Client: The target is the probable chemoreceptor glutamine deamidase CheD from Desulfovibrionaceae, and the binder is an 81-residue minibinder.

Target sequence: MQGLLERFPDHQTAFLNVAQGILVNKPTLAHTVLGSCVSVTFFAPRQGLSAIFHALLPRAADYRLHSPGDTPYKFVDMAIRTLVARMARRGVACSEIECKVFGGASALFAEEISVGRKNVETAFATLSDLGLRVAASNVGGMAGRKIVFSTSTGEIFVRMLNNGAAK

Starting binder: GIEKEIEEHLDKVKDEKDQKEIERKFKKFFKKLKKEIKKLKVTFKELNKFFDFFVKKLKKIPFSEVLKESLSNQFFLLYNN

Predicted structure:
């Protein structure tokens, strides 16, 4: 991160926790850490708009806890649909959005192994349903990821992480 | 309350270095919390507040970021039966 701050000195920074999503119109280094969760980046350079979320569960309809208008970024499908709708209200067509998909590693707990795979599957299925182009991905595997999204360039910088407890 | 239980558990485990022991202790803690959430009829809105509190407190613990993300996922799954 330090070297990226030097490369992009006028960018604001935004860390995404689990179940957060943002839409920004200013130069931003958006960063997060992904285990079994998934992030999708949305880059619309003509309008100067970008978005990213960090979601933990695949489809809202498959979970008893889903509720309209409440916490859309906990679920991959709702997070995608919500951010695309927000970008559309700003005049951005799906054909103008470049998407990239990250995360979905095997988790530390057995209950999370299938969640990572399902999060990735849901991301690709939902993006496909909406006609959104996926330009790149870095998904699956055993290791977590730290990602940084530069909203001015559309670049995502990825560092694979060692699984472990405390430092 | 549930916030106090979260704080007490995190304080208890903050110095643990063995990942298997961390996982075991959190599995016990989450099992206890799941029963309490049902017993107290915690609403989804209240669960979201407890989740945000858990994530905030977990940030201060010297665990790896991958472990923190995984524990955050497990907390949110408590409400899903």
């Amino acid at each position: 991160m330090q070297g990226l701050l030097e490369r992009f000195p006028d960018h604001q920074t935004a860390f995404l926790n689990v179940a957060q999503g943002i839409l920004v119109n200013k130069p931003t280094l958006a960063h997060t850490v992904l285990g079994s969760c998934v992030s999708v980046t949305f880059f619309a350079p003509r309008q100067g708009l970008s978005a990213i979320f960090h979601a933990l569960l695949p489809r809202a309809a498959d979970y008893r806890l889903h509720s309209p208008g409440d916490t859309p970024y906990k679920f991959v499908d709702m997070a995608i649909r919500t951010l695309v709708a927000r970008m559309a209200r700003r005049g951005v067509a799906c054909s103008e959005i470049e998407c990239k998909v990250f995360g979905g590693a095997s988790a530390l707990f057995a209950e999370e192994i299938s969640v990572g795979r399902k999060n990735v599957e849901t991301a690709f299925a939902t993006l496909s349903d909406l006609g959104l182009r996926v330009a790149a991905s870095n998904v699956g595997g055993m290791a977590g990821r730290k990602i940084v999204f530069s909203t001015s360039t559309g670049e995502i910088f990825v560092r694979m992480l060692n699984n472990g407890a405390a430092k | 309350g549930i916030e106090k239980e979260i704080e007490e558990h995190l304080d208890k485990v903050k110095d643990e270095k063995d990942q298997k022991e961390i996982e075991r202790k959190f599995k016990k803690f989450f099992k206890k919390l799941k029963k309490e959430i049902k017993k107290l009829k915690v609403t989804f809105k209240e669960l979201n507040k407890f989740f945000d509190f858990f994530v905030k407190k977990l940030k201060k613990i010297p665990f790896s970021e991958v472990l923190k993300e995984s524990l955050s996922n497990q907390f949110f799954l408590l409400y899903n039966n």

What is the site like?

Consultant: It consists mostly of loops, with contributions from strands and helices. CheD offers nonpolar side chains there, including V18, L56, L57, L65, L108 and F109, among polar and charged ones such as H54, D70, K74 and E112. All structures and binding effects here are computed estimates that have not been tested by experiment. Each step is compared with the reference, meaning the best design so far.

Client: What do V55I, in the binder's third helix, and F63R, in a loop, do together?

Consultant: Predicted binding is essentially unchanged, and the start remains the reference. One replacement enlarges a branched nonpolar side chain, while the other trades an aromatic ring for a positive charge. Neither the start nor this variant can be placed reliably on CheD, so their contacts are uncertain.

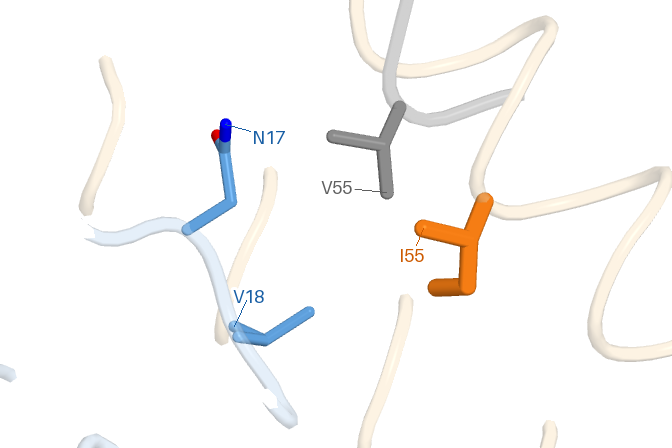
V55I is shown near target N17 and V18, with the old side chain in gray, the new one in orange and target residues in blue. Throughout, dashed lines are the polar contacts of just the one model drawn; the discussion ignores those that don't recur across predictions.

Client: What about N73W and Q74R, in the fourth helix?

Consultant: The pair is expected to hurt and is not kept. Neighboring amides become a bulky ring and a long, positive side chain. The binder's placement stays uncertain, and neither replacement can be blamed individually.

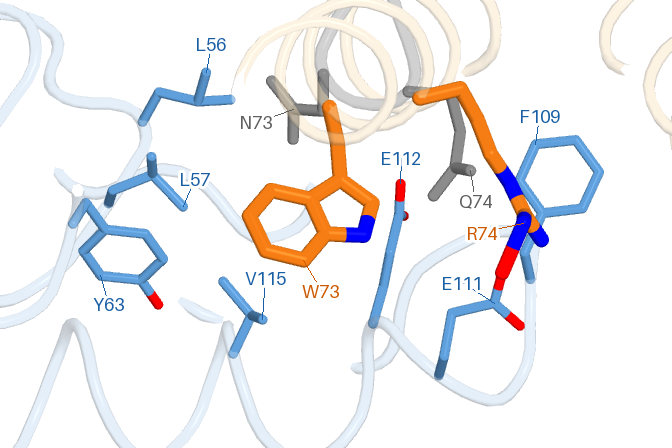
N73W and Q74R appear with target L56, L57, Y63, F109, E111, E112 and V115.

Client: And F76D, in the same helix?

Consultant: Predicted binding is reduced, so F76 stays. Aspartate removes a large nonpolar surface and is a poor helix former. Either could matter, but there are no dependable contacts to check.

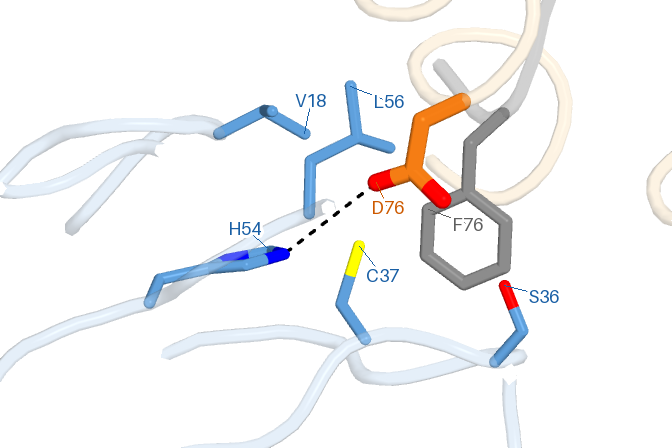
F76D is drawn with target V18, S36, C37, H54 and L56, with the old binder laid onto the new pose.

Client: How does L71Q, also in the fourth helix, fare?

Consultant: It is expected to hurt, and L71 is retained. Glutamine puts a polar amide where leucine is purely hydrophobic. That might weaken packing within the binder or against CheD, though no trustworthy arrangement of the complex emerges.

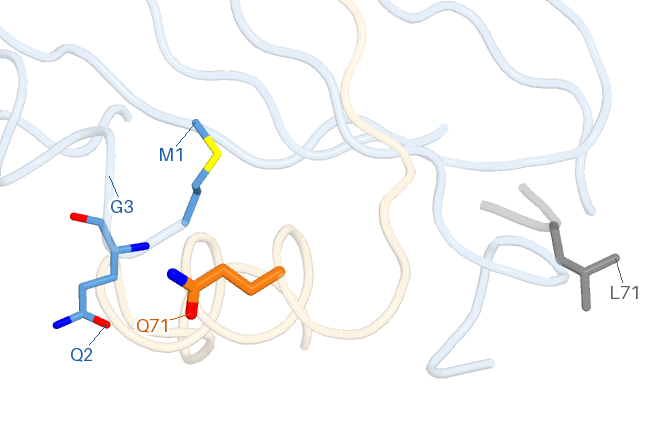
L71Q is shown with target M1, Q2 and G3, with the old binder superimposed on the new pose.

Client: What happens with Y79R, near the end of that helix?

Consultant: Predicted binding is reduced, and the replacement is dropped. An aromatic side chain gives way to a flexible, charged one. With the binding position unresolved, the cause remains open.

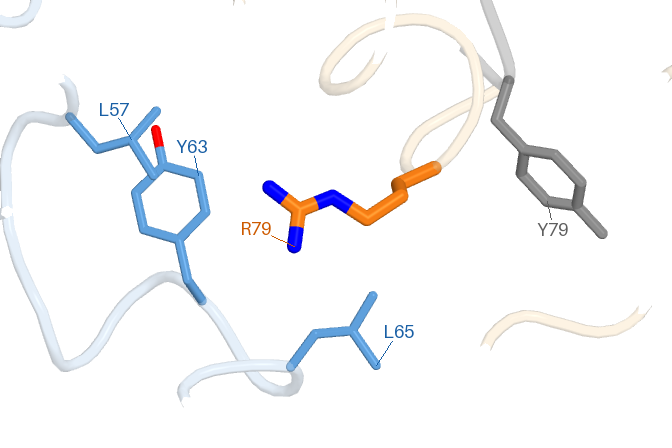
Y79R appears with target L57, Y63 and L65, with the old binder overlaid on the new pose.

Client: What does L67F do, early in the fourth helix?

Consultant: This is expected to hurt, so L67 stays. Both residues are hydrophobic, which suggests that size or shape matters, but neither version docks convincingly enough to show how.

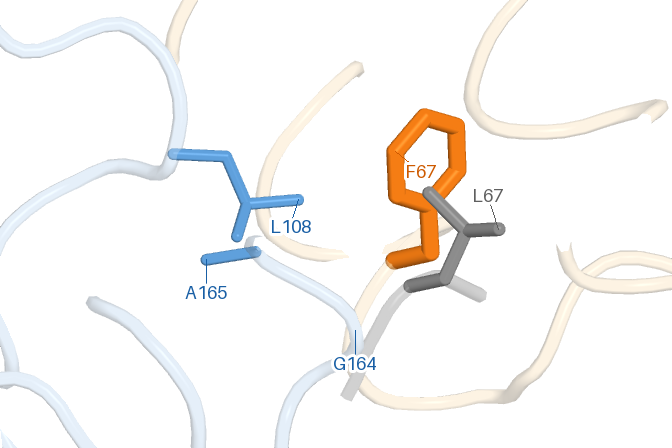
L67F is drawn with target L108, G164 and A165.

Client: How about E23L, in the second helix?

Consultant: It reduces predicted binding and is set aside. Exchanging this negative charge for leucine does not by itself give the binder a well-defined position on CheD.

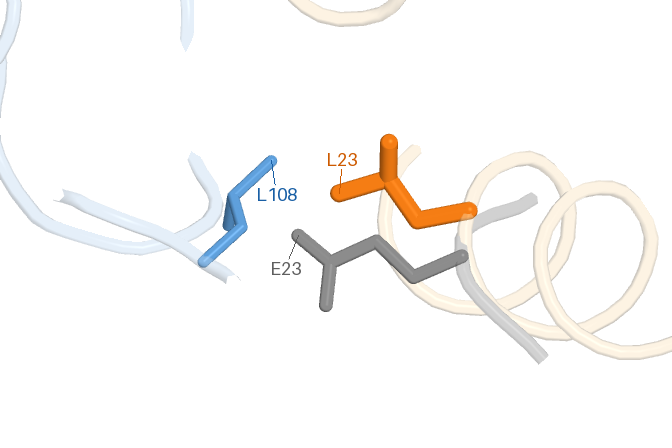
E23L is shown with target L108, with the old binder laid onto the new pose.

Client: And K27M, a turn further along?

Consultant: That replacement is expected to hurt, leaving K27 in place. Methionine keeps a long side chain but removes the positive charge. The complex is too uncertain for contacts to explain the loss.

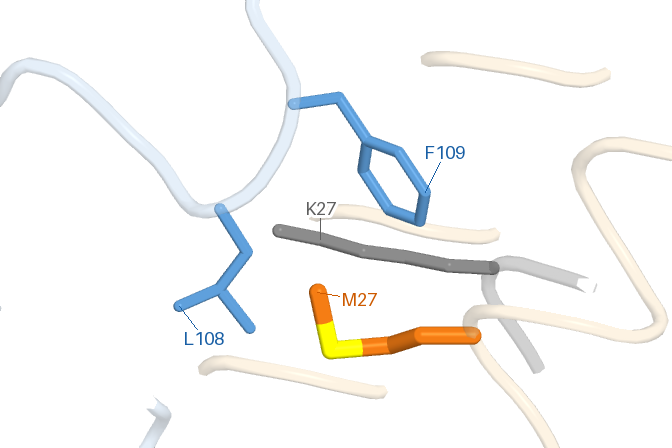
K27M appears with target L108 and F109, with the old binder superimposed on the new pose.

Client: What comes of E69S, in the fourth helix?

Consultant: Predicted binding is reduced, and E69 stays. Serine can form hydrogen bonds but lacks glutamate's reach and charge. Their importance is only an inference, since the binder's placement is still doubtful.

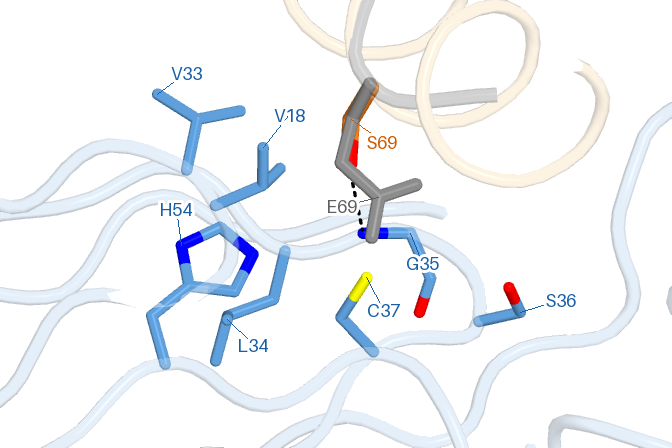
E69S is drawn with target V18, V33, L34, G35, S36, C37 and H54.

Client: What if E69M is combined with Y79Q in that helix?

Consultant: Together they are expected to hurt, so the start is still the reference. Methionine offers length without a carboxylate, and glutamine replaces an aromatic ring with an amide. No reliable contacts are available, and the two effects cannot be separated.

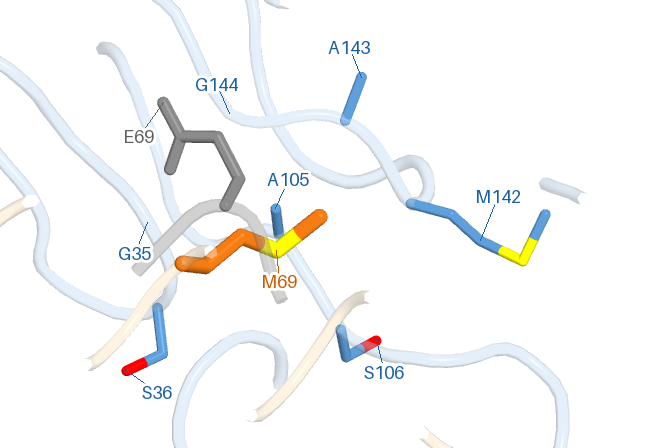
E69M is shown with target residues including G35, S36, A105 and M142, with the old binder overlaid on the new pose.

Client: How do E23I, in the second helix, and F76L, in the fourth, fare together?

Consultant: Predicted binding is greatly improved, and this variant becomes the reference. The binder now takes a well-defined position. Its I23 rests against target F109, while its L76 nestles among target L56, L57, L65 and K74.

Both contacts make chemical sense: isoleucine covers an aromatic surface, and leucine meets other leucines and a lysine, whose stem is nonpolar. Neither replacement is tested alone, so the credit belongs to the pair. The earlier loss with E23L cautions against assuming that any hydrophobic residue at binder position 23 is enough.

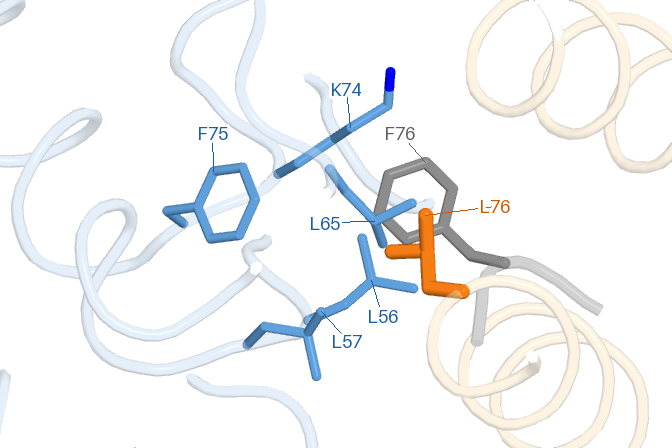
F76L appears with target L56, L57, L65, K74 and F75.

Client: From that reference, what about I23M with N48H, in the second and third helices?

Consultant: The modelled interface deteriorates sharply, and neither is kept. Binder M23 has no consistent partner, whereas I23 meets target F109. Binder N48 hydrogen-bonds to target D70, K74 and the backbone of target L65; H48 loses that network and lies against target N163 instead.

The binder also shifts, separating its S72 from target V18 and its L76 from target L65. Asparagine's compact amide both donates and accepts hydrogen bonds, and a histidine ring may not reproduce that geometry. However, I23M could also be responsible.

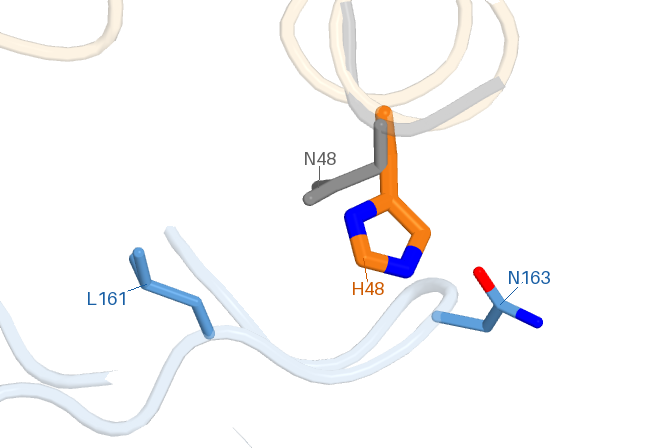
N48H is drawn with target L161 and N163, with the old binder laid onto the new pose.

Client: What does N80E do in the binder's C-terminal loop?

Consultant: It is expected to hurt badly, so N80 stays. Either residue lies against target Y63, but with glutamate, binder N48 loses its hydrogen bond to the backbone of target L65, and binder L76 loses contact with that same leucine. The added charge or length may disturb how the binder sits against this target loop. A replacement can preserve its own contact while costing others.

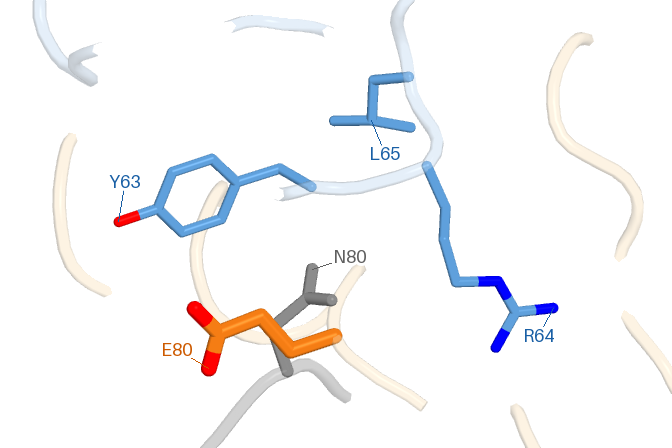
N80E is shown with target Y63, R64 and L65.

Client: And N73T, in the fourth helix?

Consultant: Predicted binding is improved, and T73 joins the reference. Binder N73 hydrogen-bonds to the backbone of target L56 and presses against target E112. Threonine only grazes target S36, C37, L56, L57, E112 and V115, so the contacts do not readily explain the gain. Perhaps a compact side chain is easier to accommodate. That would fit the loss with N73W, although that step also includes Q74R and uses a different reference.

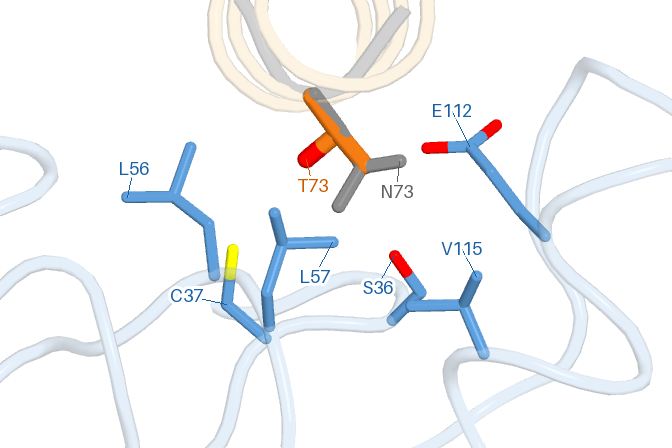
N73T appears with target S36, C37, L56, L57, E112 and V115.

Client: What follows from F51A, in the third helix, with E69Q, in the fourth?

Consultant: Predicted binding is greatly reduced, and both are discarded. Binder F51 spans target A19, L56 and K74, whereas alanine makes no lasting contact. Binder E69 hydrogen-bonds to target H54 and the backbone of target G35 and S36. Q69 keeps much of the packing and the bond to target G35, and adds one to the backbone of target V33, but loses those to target S36 and H54.

Elsewhere, binder S72 and L77 part from target V18 and L57, respectively, while binder K59 gains contact with target N17. A carboxylate may suit this cluster of hydrogen-bond donors better than an amide does, consistent with the losses in the E69S and E69M steps. Still, the missing aromatic ring could account for much of this result.

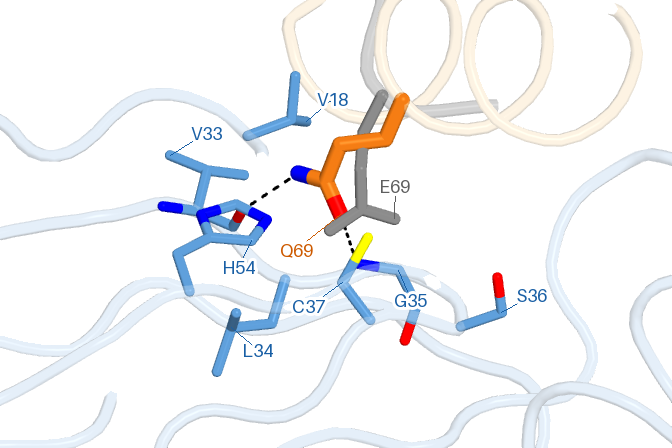
E69Q is drawn with target V18, V33, L34, G35, S36, C37 and H54.

Client: How does F44A, in the third helix, turn out?

Consultant: The modelled interface improves, and A44 is carried into the reference. Binder F44 leans on target R64, while alanine touches target L65. Binder Y79 now packs against target R64 and makes a backbone hydrogen bond to it. Removing the ring plausibly lets this target loop settle against the end of the fourth helix. The gain comes despite binder D52 now lying near target D70, a potentially repulsive pairing.

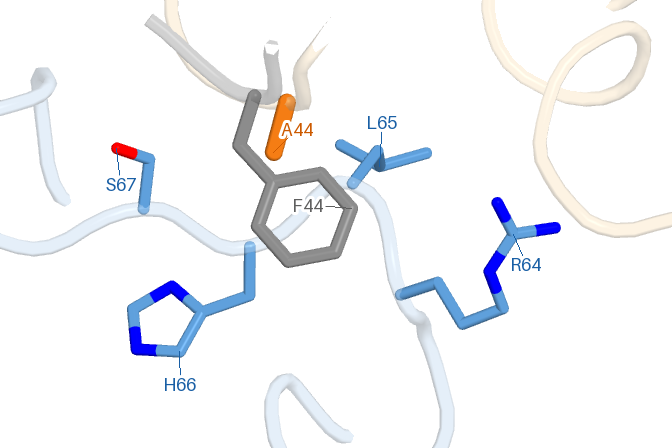
F44A is shown with target R64, L65, H66 and S67.

Client: What about the neighboring K45E?

Consultant: Predicted binding is about unchanged, so the reference keeps K45. Lysine and glutamate each just brush target S67, which may explain why reversing the charge matters so little.

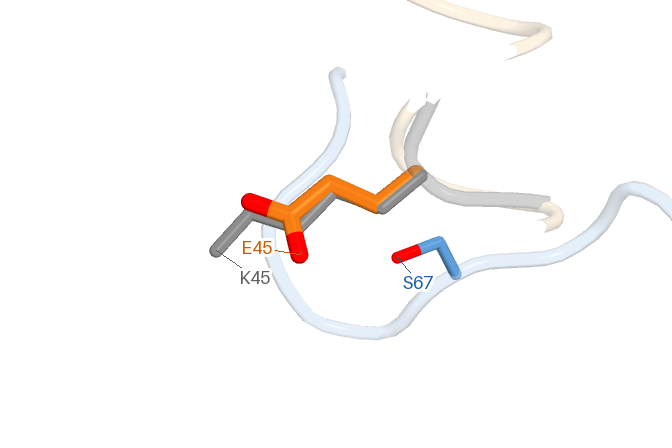
K45E appears with target S67.

Client: Which design is best overall?

Consultant: It is the one carrying E23I, F44A, N73T and F76L. Its predicted binding is greatly improved over the start, and its interface is modelled with confidence.

Its sequence is: GIEKEIEEHLDKVKDEKDQKEIIRKFKKFFKKLKKEIKKLKVTAKELNKFFDFFVKKLKKIPFSEVLKESLSTQFLLLYNN

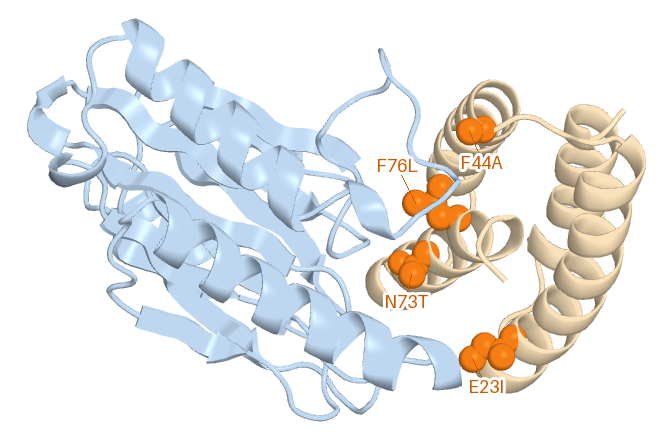
The whole final complex shows the target in pale blue and the binder in pale orange, with side chains that differ from the start as orange spheres.

Client: What does this target want from a binder?

Consultant: The predictions favor covering two nonpolar patches. Binder I23, L67 and L71 gather around target L108 and F109, with binder K27 and Q74 also against that phenylalanine. Binder F51, L76 and L77 cover the region around target L56, L57, L65 and K74. Shape appears to matter alongside hydrophobicity: the favored binder combines isoleucine at 23 with leucine at 76, and retains leucines at 67 and 71 and a ring at 51.

They also favor polar groups that meet the backbone of CheD's loops. The binder's E69 carboxylate engages target G35 and S36, along with target H54, and its N48 amide links target L65 with target D70 and K74. Binder Y79 and a neutral N80 lie along the target loop from Y63 to L65. Small residues are preferred at binder positions 44 and 73, while either charge is tolerated at 45.

The models argue against a negative charge at binder position 76 or 80, arginine at 79, methionine at 27, phenylalanine at 67, glutamine at 71 and serine at 69, although most of those comparisons involve uncertain placements. Evidence from paired replacements also suggests avoiding extra bulk at 73 and preserving the amide at 48 and the aromatic ring at 51.